# Swap by swap: an antibody Fv against a DUF952 domain-containing protein

Target, a DUF952 domain-containing protein: MFHVVEADRWAEHDADDPYAPDSLDEEGFVHAATNETVQWVGQQFYADADDPRLLVLDREALDAEVRYESGRDGAFPHVYGEIDADAIVDVIQFERDEAGRYVRPERDSP

Starting Fv, numbered sequentially along each chain: VH: EVQLVQSGAEVKKPGSSVKVSCKASGGTFKDYAYSWVRQAPGQGLEWMGGIILLFGFTNYAQKFQGRVTITADESTSTAYMELSSLRSEDTAVYYCAREDVYNPENVIWGQGTLVTVSS VL: NFMLTQPHSVSESPGKTVTISCTRSSGNIGGSPVYWYQQRPGSAPTTVIYRTKPAHSGVPDRFSGSIDSSSNSASLTISGLKTEDEADYYCQSTSIRNHGLVFGGGTKLTVL

The two are predicted to dock like this:
Amino acid sequence: MFHVVEADRWAEHDADDPYAPDSLDEEGFVHAATNETVQWVGQQFYADADDPRLLVLDREALDAEVRYESGRDGAFPHVYGEIDADAIVDVIQFERDEAGRYVRPERDSP
Amino acid sequence: EVQLVQSGAEVKKPGSSVKVSCKASGGTFKDYAYSWVRQAPGQGLEWMGGIILLFGFTNYAQKFQGRVTITADESTSTAYMELSSLRSEDTAVYYCAREDVYNPENVIWGQGTLVTVSS
Amino acid sequence: NFMLTQPHSVSESPGKTVTISCTRSSGNIGGSPVYWYQQRPGSAPTTVIYRTKPAHSGVPDRFSGSIDSSSNSASLTISGLKTEDEADYYCQSTSIRNHGLVFGGGTKLTVL
């Protein structure tokens, strides 16, 4: 499971603290993505991002409720609460091709 | 020159169903998301639902949940919207709209399909 | 989820500048792309603005969009107004919660 964040926003974050993006206050949950949906999420919501990163999340380490909302198989994971530091297992580049299109990360989520 | 060609106008009785088609030309069908949007006479645009073909995600507006079914046929590059239990207030022009996932700025609209529900 | 509110109508003279507002009731207007559509009587909508810029090469540069975080609104600005710009204009955004589309109520632009 992935969460998209700007590098500057992530650099301001203390890695030992729970992570609480603005969407948690504004929408009531954290936006996440699967390996299957992350490319579309990037293109749809992060087309103008300068230096996007992916937080790699361990779903089994999340204390907050995760709901897979909307779509045939519940394609979009939403995390209803802060993301504990233990649940963030890596921070990687959200890579783009030569045309600026986001590509699926080759890293599977744990 | 990309076009969305919709099926022709229909006159329906209350309680029946209508299925509107939207045939796309050009491009890779799975790279698109389709929305169905209706407009009653003298009214604004109203989103009914859509499908993101890249991963088969279908979503419906709450108002139409249970009455609308949106499907797609990759072999014919055609999206469909079926609305059941028709009422007179369902009289509207029905549009399909297509977004290219990789070039989202250029949303393309079909010509519209008039559905008239009358007894 | 949220609503997009537009003025019902606006009017202005040829050659002048008009701005049409689109205010989001809850959540951040900047969190999803905003589209602007033009619809002439009897015709299908056409996309004129994606985010802040003309959606395609057929849209005149005098059309532009903007986002104002403090008022939680988007705006369509048409400068050098022409009689051919007379149409209905709709803003549209996407719900992050359920990925559904949300349209504004539409604004009738009259060029006097």

All structures and binding effects here are computed, and it would take experiments to confirm them.

## Round 1: heavy F55T

With heavy F55T, the binder is expected to bind less tightly. In CDR-H2, F55 rests against target T37, W40, A75 and F76. Threonine is probably too small to cover that largely nonpolar patch, and the variant cannot be placed reliably on the target. The starting design remains the baseline.

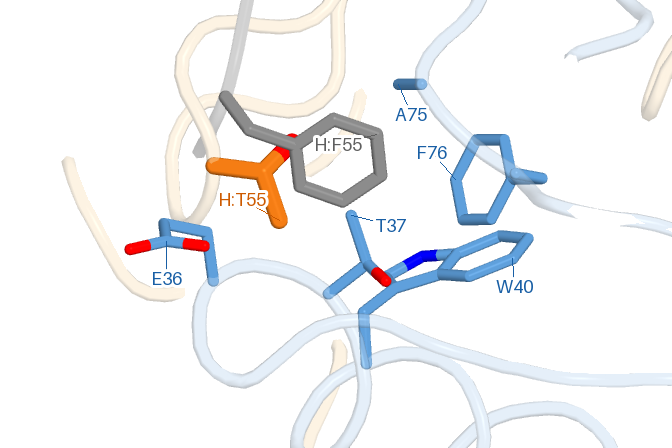
Heavy F55T with target T37, W40, A75 and F76, showing the old side chain in gray, the new one in orange and target residues in blue. Each close-up shows one of several predicted models, with close polar atoms joined by dashes; the description keeps to bonds found in a majority of the models.

## Round 2: heavy T58H

Predicted binding after heavy T58H is weaker. This CDR-H2 threonine only grazes target G71, and the histidine variant has no dependable bound model, so the contacts do not explain the loss. The baseline keeps T58.

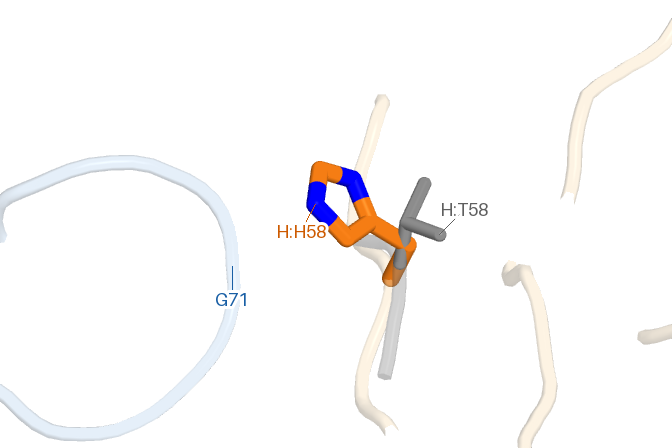
Heavy T58H beside target G71.

## Round 3: light G31Q

With light G31Q installed, the Fv is predicted to be a roughly equivalent binder. Glycine at this CDR-L1 position brushes target F45, and glutamine does no more. The longer side chain seems to find nothing useful to hold, and the swap is not kept.

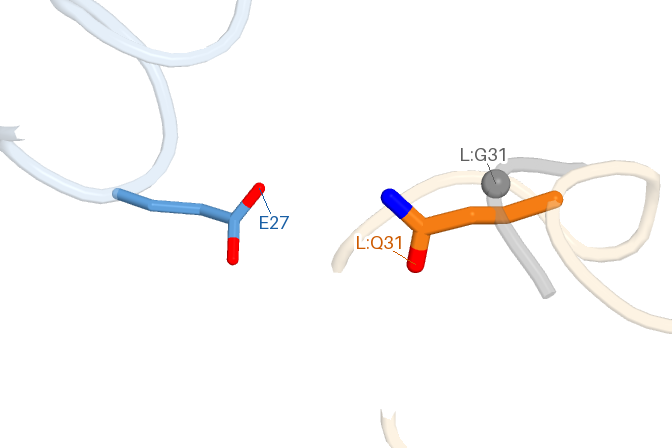
Light G31Q with target E27.

## Round 4: heavy F57Y

Placed in the baseline, heavy F57Y leaves modelled binding about where it was. In CDR-H2, phenylalanine lies against target S70, G71 and F76. Tyrosine keeps F76, meets E69 and hydrogen-bonds to the S70 backbone, but gives up G71. That looks like an even trade, and F57 stays.

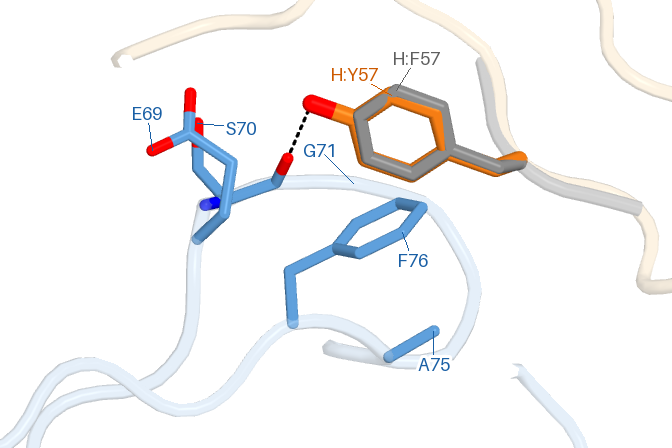
Heavy F57Y among target E69, S70, G71 and F76.

## Round 5: heavy F57T

The heavy F57T variant loses predicted affinity. The ring that met target S70, G71 and F76 is gone, and no trustworthy bound arrangement emerges. Since tyrosine is tolerated, the position probably needs a large aromatic surface, with or without a hydroxyl. The swap is dropped.

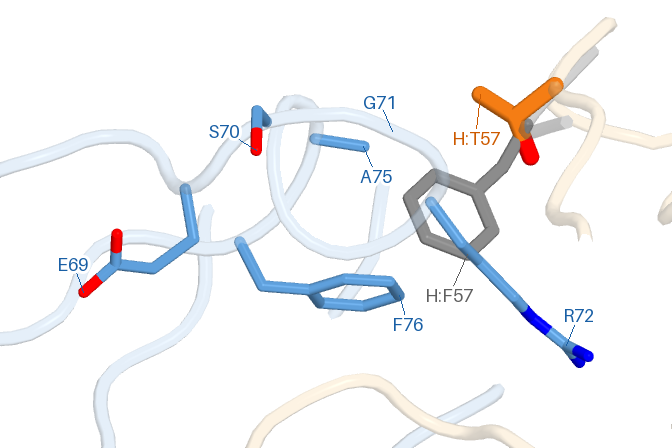
Heavy F57T near target S70, G71 and F76.

## Round 6: light R51Y

Light R51Y is expected to loosen binding. This CDR-L2 arginine forms a salt bridge with target D48, which neutral tyrosine cannot reproduce. Losing the charge is a plausible cause, although the variant's placement is too uncertain to show what tyrosine does instead. R51 stays.

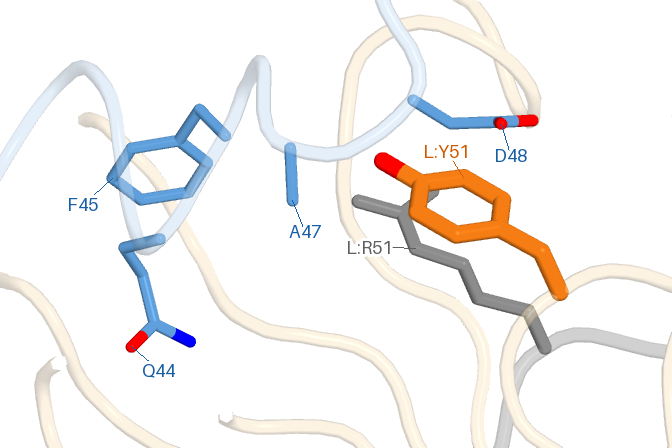
Light R51Y with target Q44, F45, A47 and D48.

## Round 7: heavy Y102A

Computed binding after heavy Y102A is weaker. From CDR-H3, tyrosine hydrogen-bonds to target Q39 and leans on both Q39 and R101. The alanine variant gives no reliable complex, presumably because a methyl group replaces neither the ring's surface nor its polar tip. The baseline is unchanged.

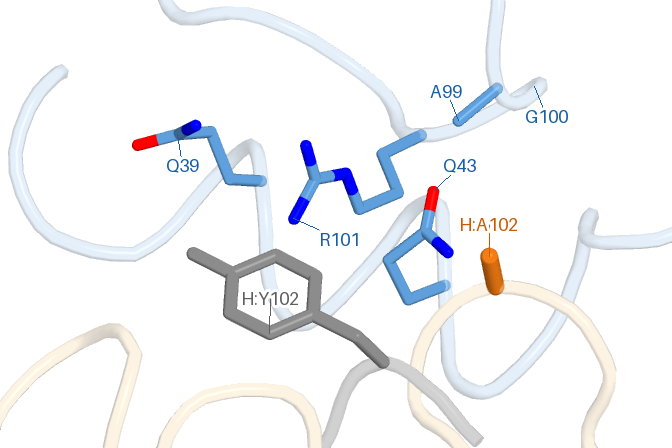
Heavy Y102A facing target Q39, Q43 and R101.

## Round 8: light G31E

With light G31E installed, the Fv is predicted to be an inferior binder. Glycine has only a glancing contact with target F45, and glutamate's contacts cannot be assigned with confidence. Similarly sized glutamine is tolerated, which points to charge, perhaps repulsion from nearby target E26 and E27. The swap is discarded.

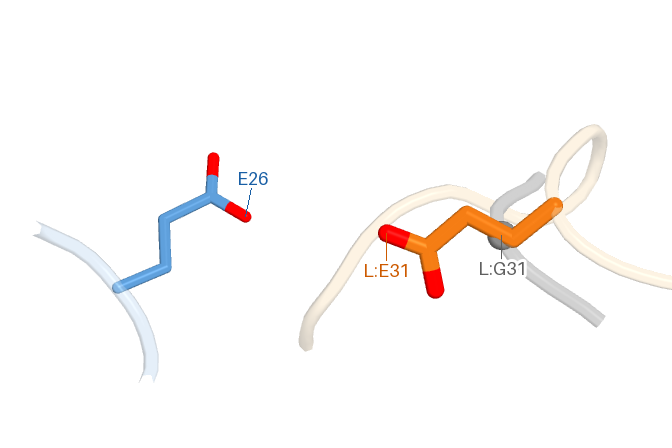
Light G31E near target E26.

## Round 9: heavy I52L

Heavy I52L shifts the baseline's modelled binding unfavorably. In CDR-H2, isoleucine sits against target W40, whereas the leucine variant has no convincing fit to the target. The two residues match in size and are both hydrophobic, so the position of the branch probably matters here. I52 stays.

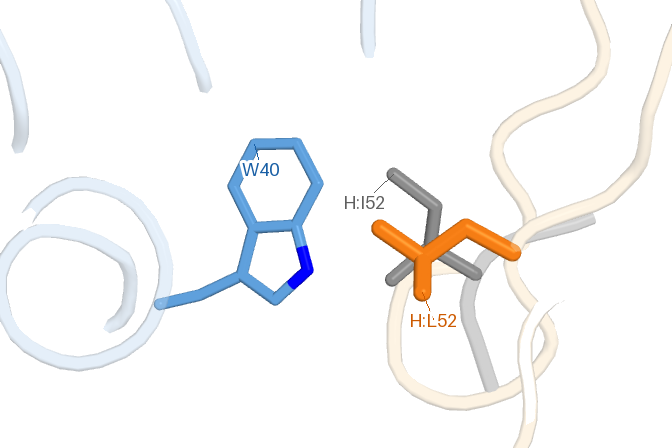
Heavy I52L next to target W40.

## Round 10: light T94Y

The light T94Y variant is predicted to lose affinity. This CDR-L3 threonine just reaches target Q44, and with tyrosine the binding geometry becomes uncertain. A long, rigid ring may not fit the space, though the contacts cannot confirm that. The starting design is still the baseline.

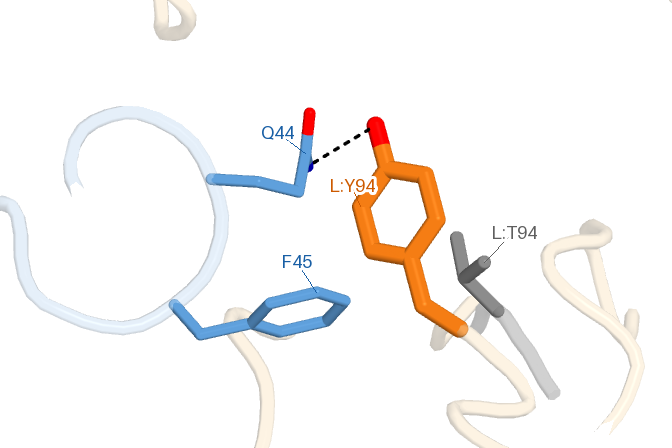
Light T94Y with target Q44 and F45.

## Round 11: light H99Y

With light H99Y, the binder is expected to bind much more tightly. Histidine in CDR-L3 already nestles against target W40, F45 and F76. Tyrosine keeps those partners, extends to E69 and hydrogen-bonds to H78. Elsewhere, light S32 gains a hydrogen bond to the target Q44 backbone, and light P33 meets target A47.

Tyrosine appears to suit both parts of this site, with a ring for the aromatic cluster and a hydroxyl for its polar edge. This variant becomes the baseline.

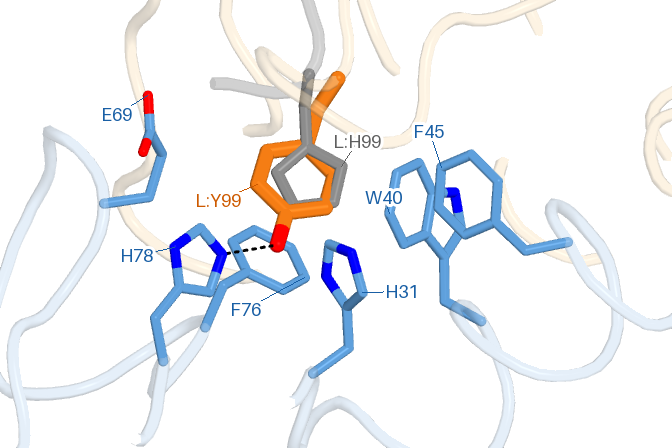
Light H99Y among target W40, F45, E69, F76 and H78.

## Round 12: light R97S

Predicted binding after light R97S is weaker. The CDR-L3 arginine skims target E27, E69 and H78. Serine makes a hydrogen bond to E27, while light P33 loses target A47. A positive charge near those glutamates may be worth more than the new bond, even without close contact. The baseline keeps R97.

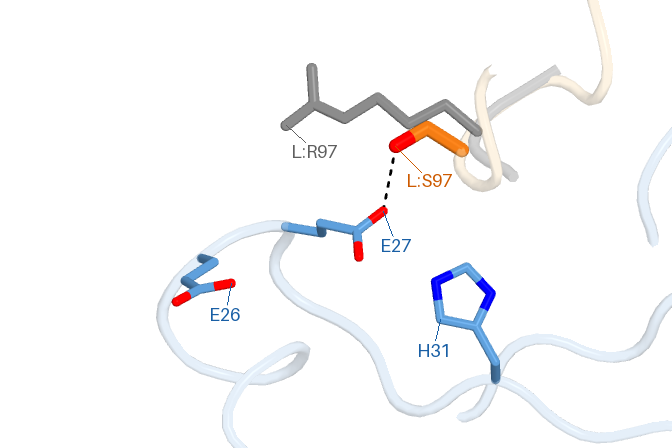
Light R97S with target E26, E27 and H31.

## Round 13: light G31R

With light G31R installed, the Fv is modelled as about equal to the baseline. In the current complex, G31 forms backbone-to-backbone hydrogen bonds with target Y46 and A47. Arginine replaces these with faint contacts to Q44, F45 and Y46.

Around it, heavy Y102 gains target W40, and light R51 bonds to the backbone of target Q43 and Q44. However, heavy E99 and light S32 lose their hydrogen bonds to target Q44, and light P33 leaves target A47. The changes seem to cancel, and the swap is not kept.

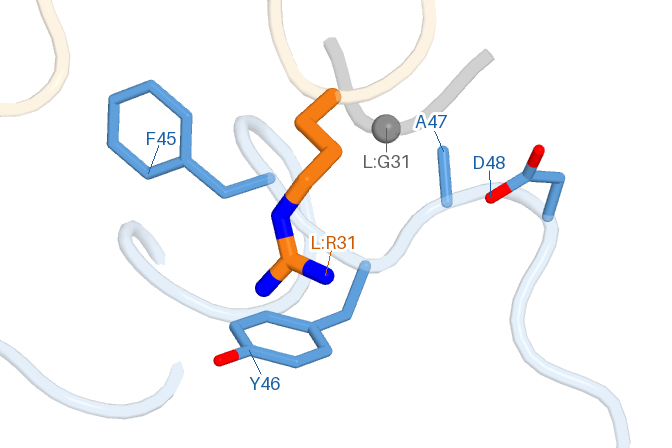
Light G31R alongside target F45, Y46, A47 and D48.

## Round 14: light S32Y

Placed in the baseline, light S32Y moves computed binding in an unfavorable direction. The CDR-L1 serine hydrogen-bonds to the target Q44 backbone. Tyrosine instead bonds to target E27 and lies against F45, and the Fv shifts on the target.

The backbones of heavy Y102 and light R97 gain hydrogen bonds to target Q43 and S70, respectively, and light P33 moves from target A47 to F45. Heavy E99 loses its bond to target Q44, and light Y99 loses target E69. The bulky ring may force a poorer overall fit despite the new contacts. S32 stays.

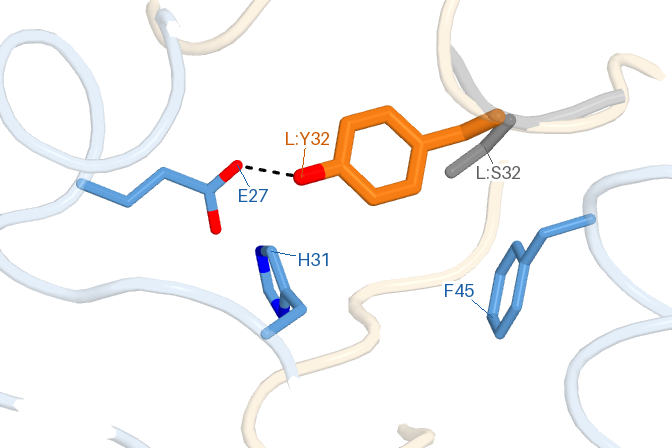
Light S32Y with target E27, H31 and F45, the old binder overlaid on the new pose.

## Round 15: light T94L

The light T94L variant gains predicted affinity. In this baseline, threonine hydrogen-bonds to target Q44 and contacts F45. Leucine gives up the bond but fits against W40, Q44 and F45. Heavy Y102 also picks up target W40, light S32 meets target F45, and light R51 bonds to the target Q43 backbone. Heavy E99 and light S32 lose their bonds to target Q44, and light P33 loses target A47.

Better nonpolar coverage of the target's W40 and F45 probably outweighs the lost hydrogen bonds. Leucine may fit where tyrosine is too large, although round 10 uses a different baseline. The swap joins light H99Y in the new baseline.

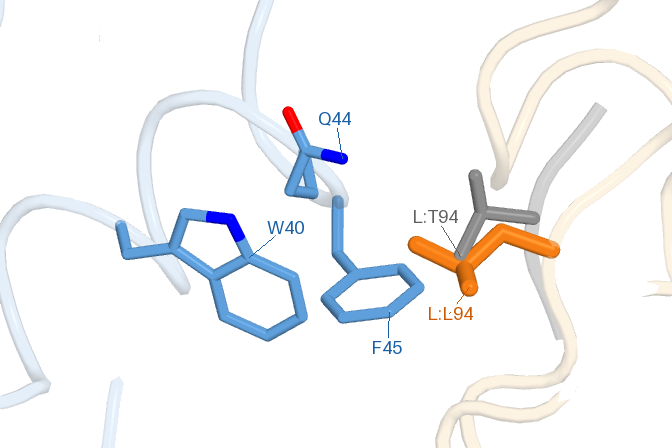
Light T94L against target W40, Q44 and F45.

## Round 16: light S95D

With light S95D, the binder is expected to bind far less tightly. This CDR-L3 serine brushes target F45, while aspartate holds no consistent target contact. Light R51 loses a hydrogen bond to the target Q44 backbone, though the heavy Y102 backbone gains one to target Q43 and light R97 settles against target E27.

These modest changes do not explain so large a loss. One possibility is that a charge here disturbs the loop carrying light L94 and Y99. The swap is dropped.

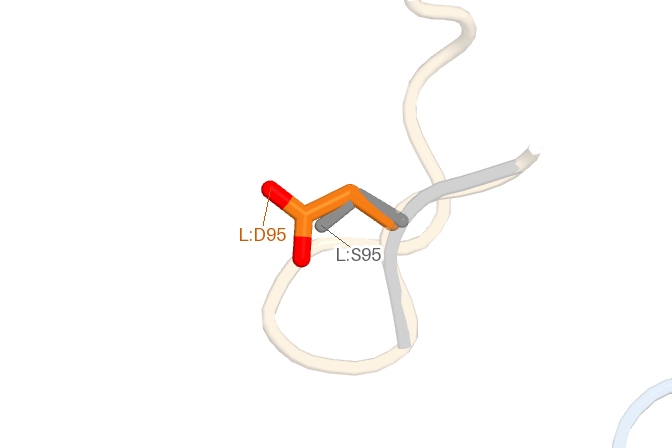
Light S95D, with no target residue close enough to be drawn.

## Round 17: light I96Y

Predicted binding after light I96Y is stronger. Isoleucine in CDR-L3 contacts target H31 and F45. Tyrosine retains both, reaches V41 and Y46, and hydrogen-bonds to Y46. As at light 99, the likely benefit is a ring that extends existing packing while finding a polar partner. The swap is carried forward.

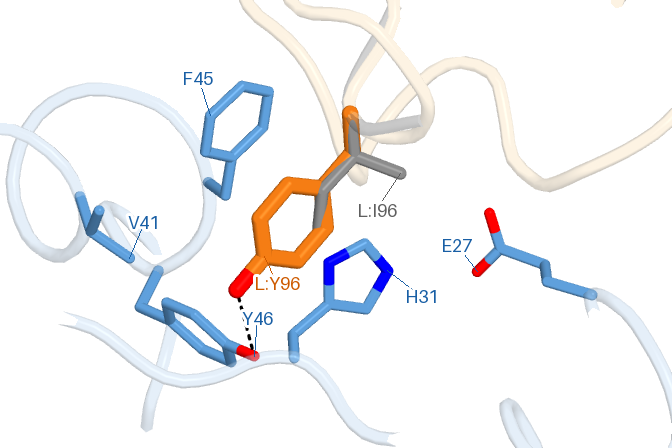
Light I96Y among target H31, V41, F45 and Y46.

## The final design

The best design carries light T94L/I96Y/H99Y, all in CDR-L3. It is predicted to bind far better than the start, and its interface is modelled with confidence.

Final Fv: VH: EVQLVQSGAEVKKPGSSVKVSCKASGGTFKDYAYSWVRQAPGQGLEWMGGIILLFGFTNYAQKFQGRVTITADESTSTAYMELSSLRSEDTAVYYCAREDVYNPENVIWGQGTLVTVSS VL: NFMLTQPHSVSESPGKTVTISCTRSSGNIGGSPVYWYQQRPGSAPTTVIYRTKPAHSGVPDRFSGSIDSSSNSASLTISGLKTEDEADYYCQSLSYRNYGLVFGGGTKLTVL

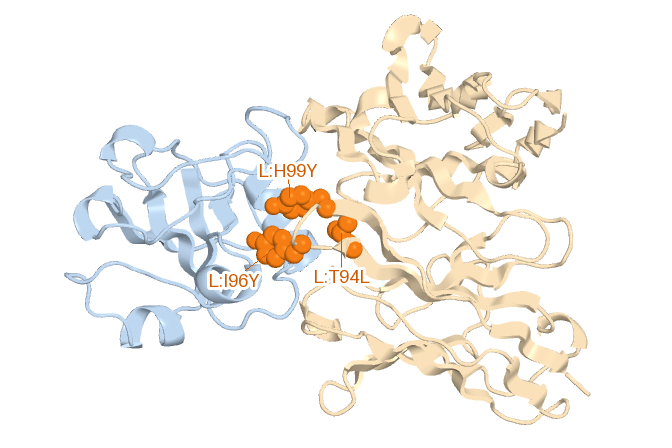
The final complex, with the target in pale blue, the binder in pale orange and the light T94L/I96Y/H99Y side chains as orange spheres.

## What this target wants from a binder

The predictions favor covering the target's aromatic patch of W40, F45 and F76, with hydrogen bonds around its rim. In CDR-L3, that means leucine at light 94, tyrosine at light 96 to reach target Y46, and tyrosine at light 99 to reach target H78.

On the heavy chain, they favor isoleucine at 52, phenylalanine at 55, phenylalanine or tyrosine at 57, and tyrosine at 102. Arginine is preferred at light 97, near the target's glutamates, and at light 51, which starts out paired with target D48 and ends up bonded to the Q43 and Q44 backbone.

The predictions argue against shrinking those heavy-chain aromatics, adding acidic residues at light 31 or especially light 95, and placing histidine at heavy 58 or tyrosine at light 32 or 94. An extra hydrogen bond is not enough by itself: each favored swap keeps its position's existing packing partners and adds more.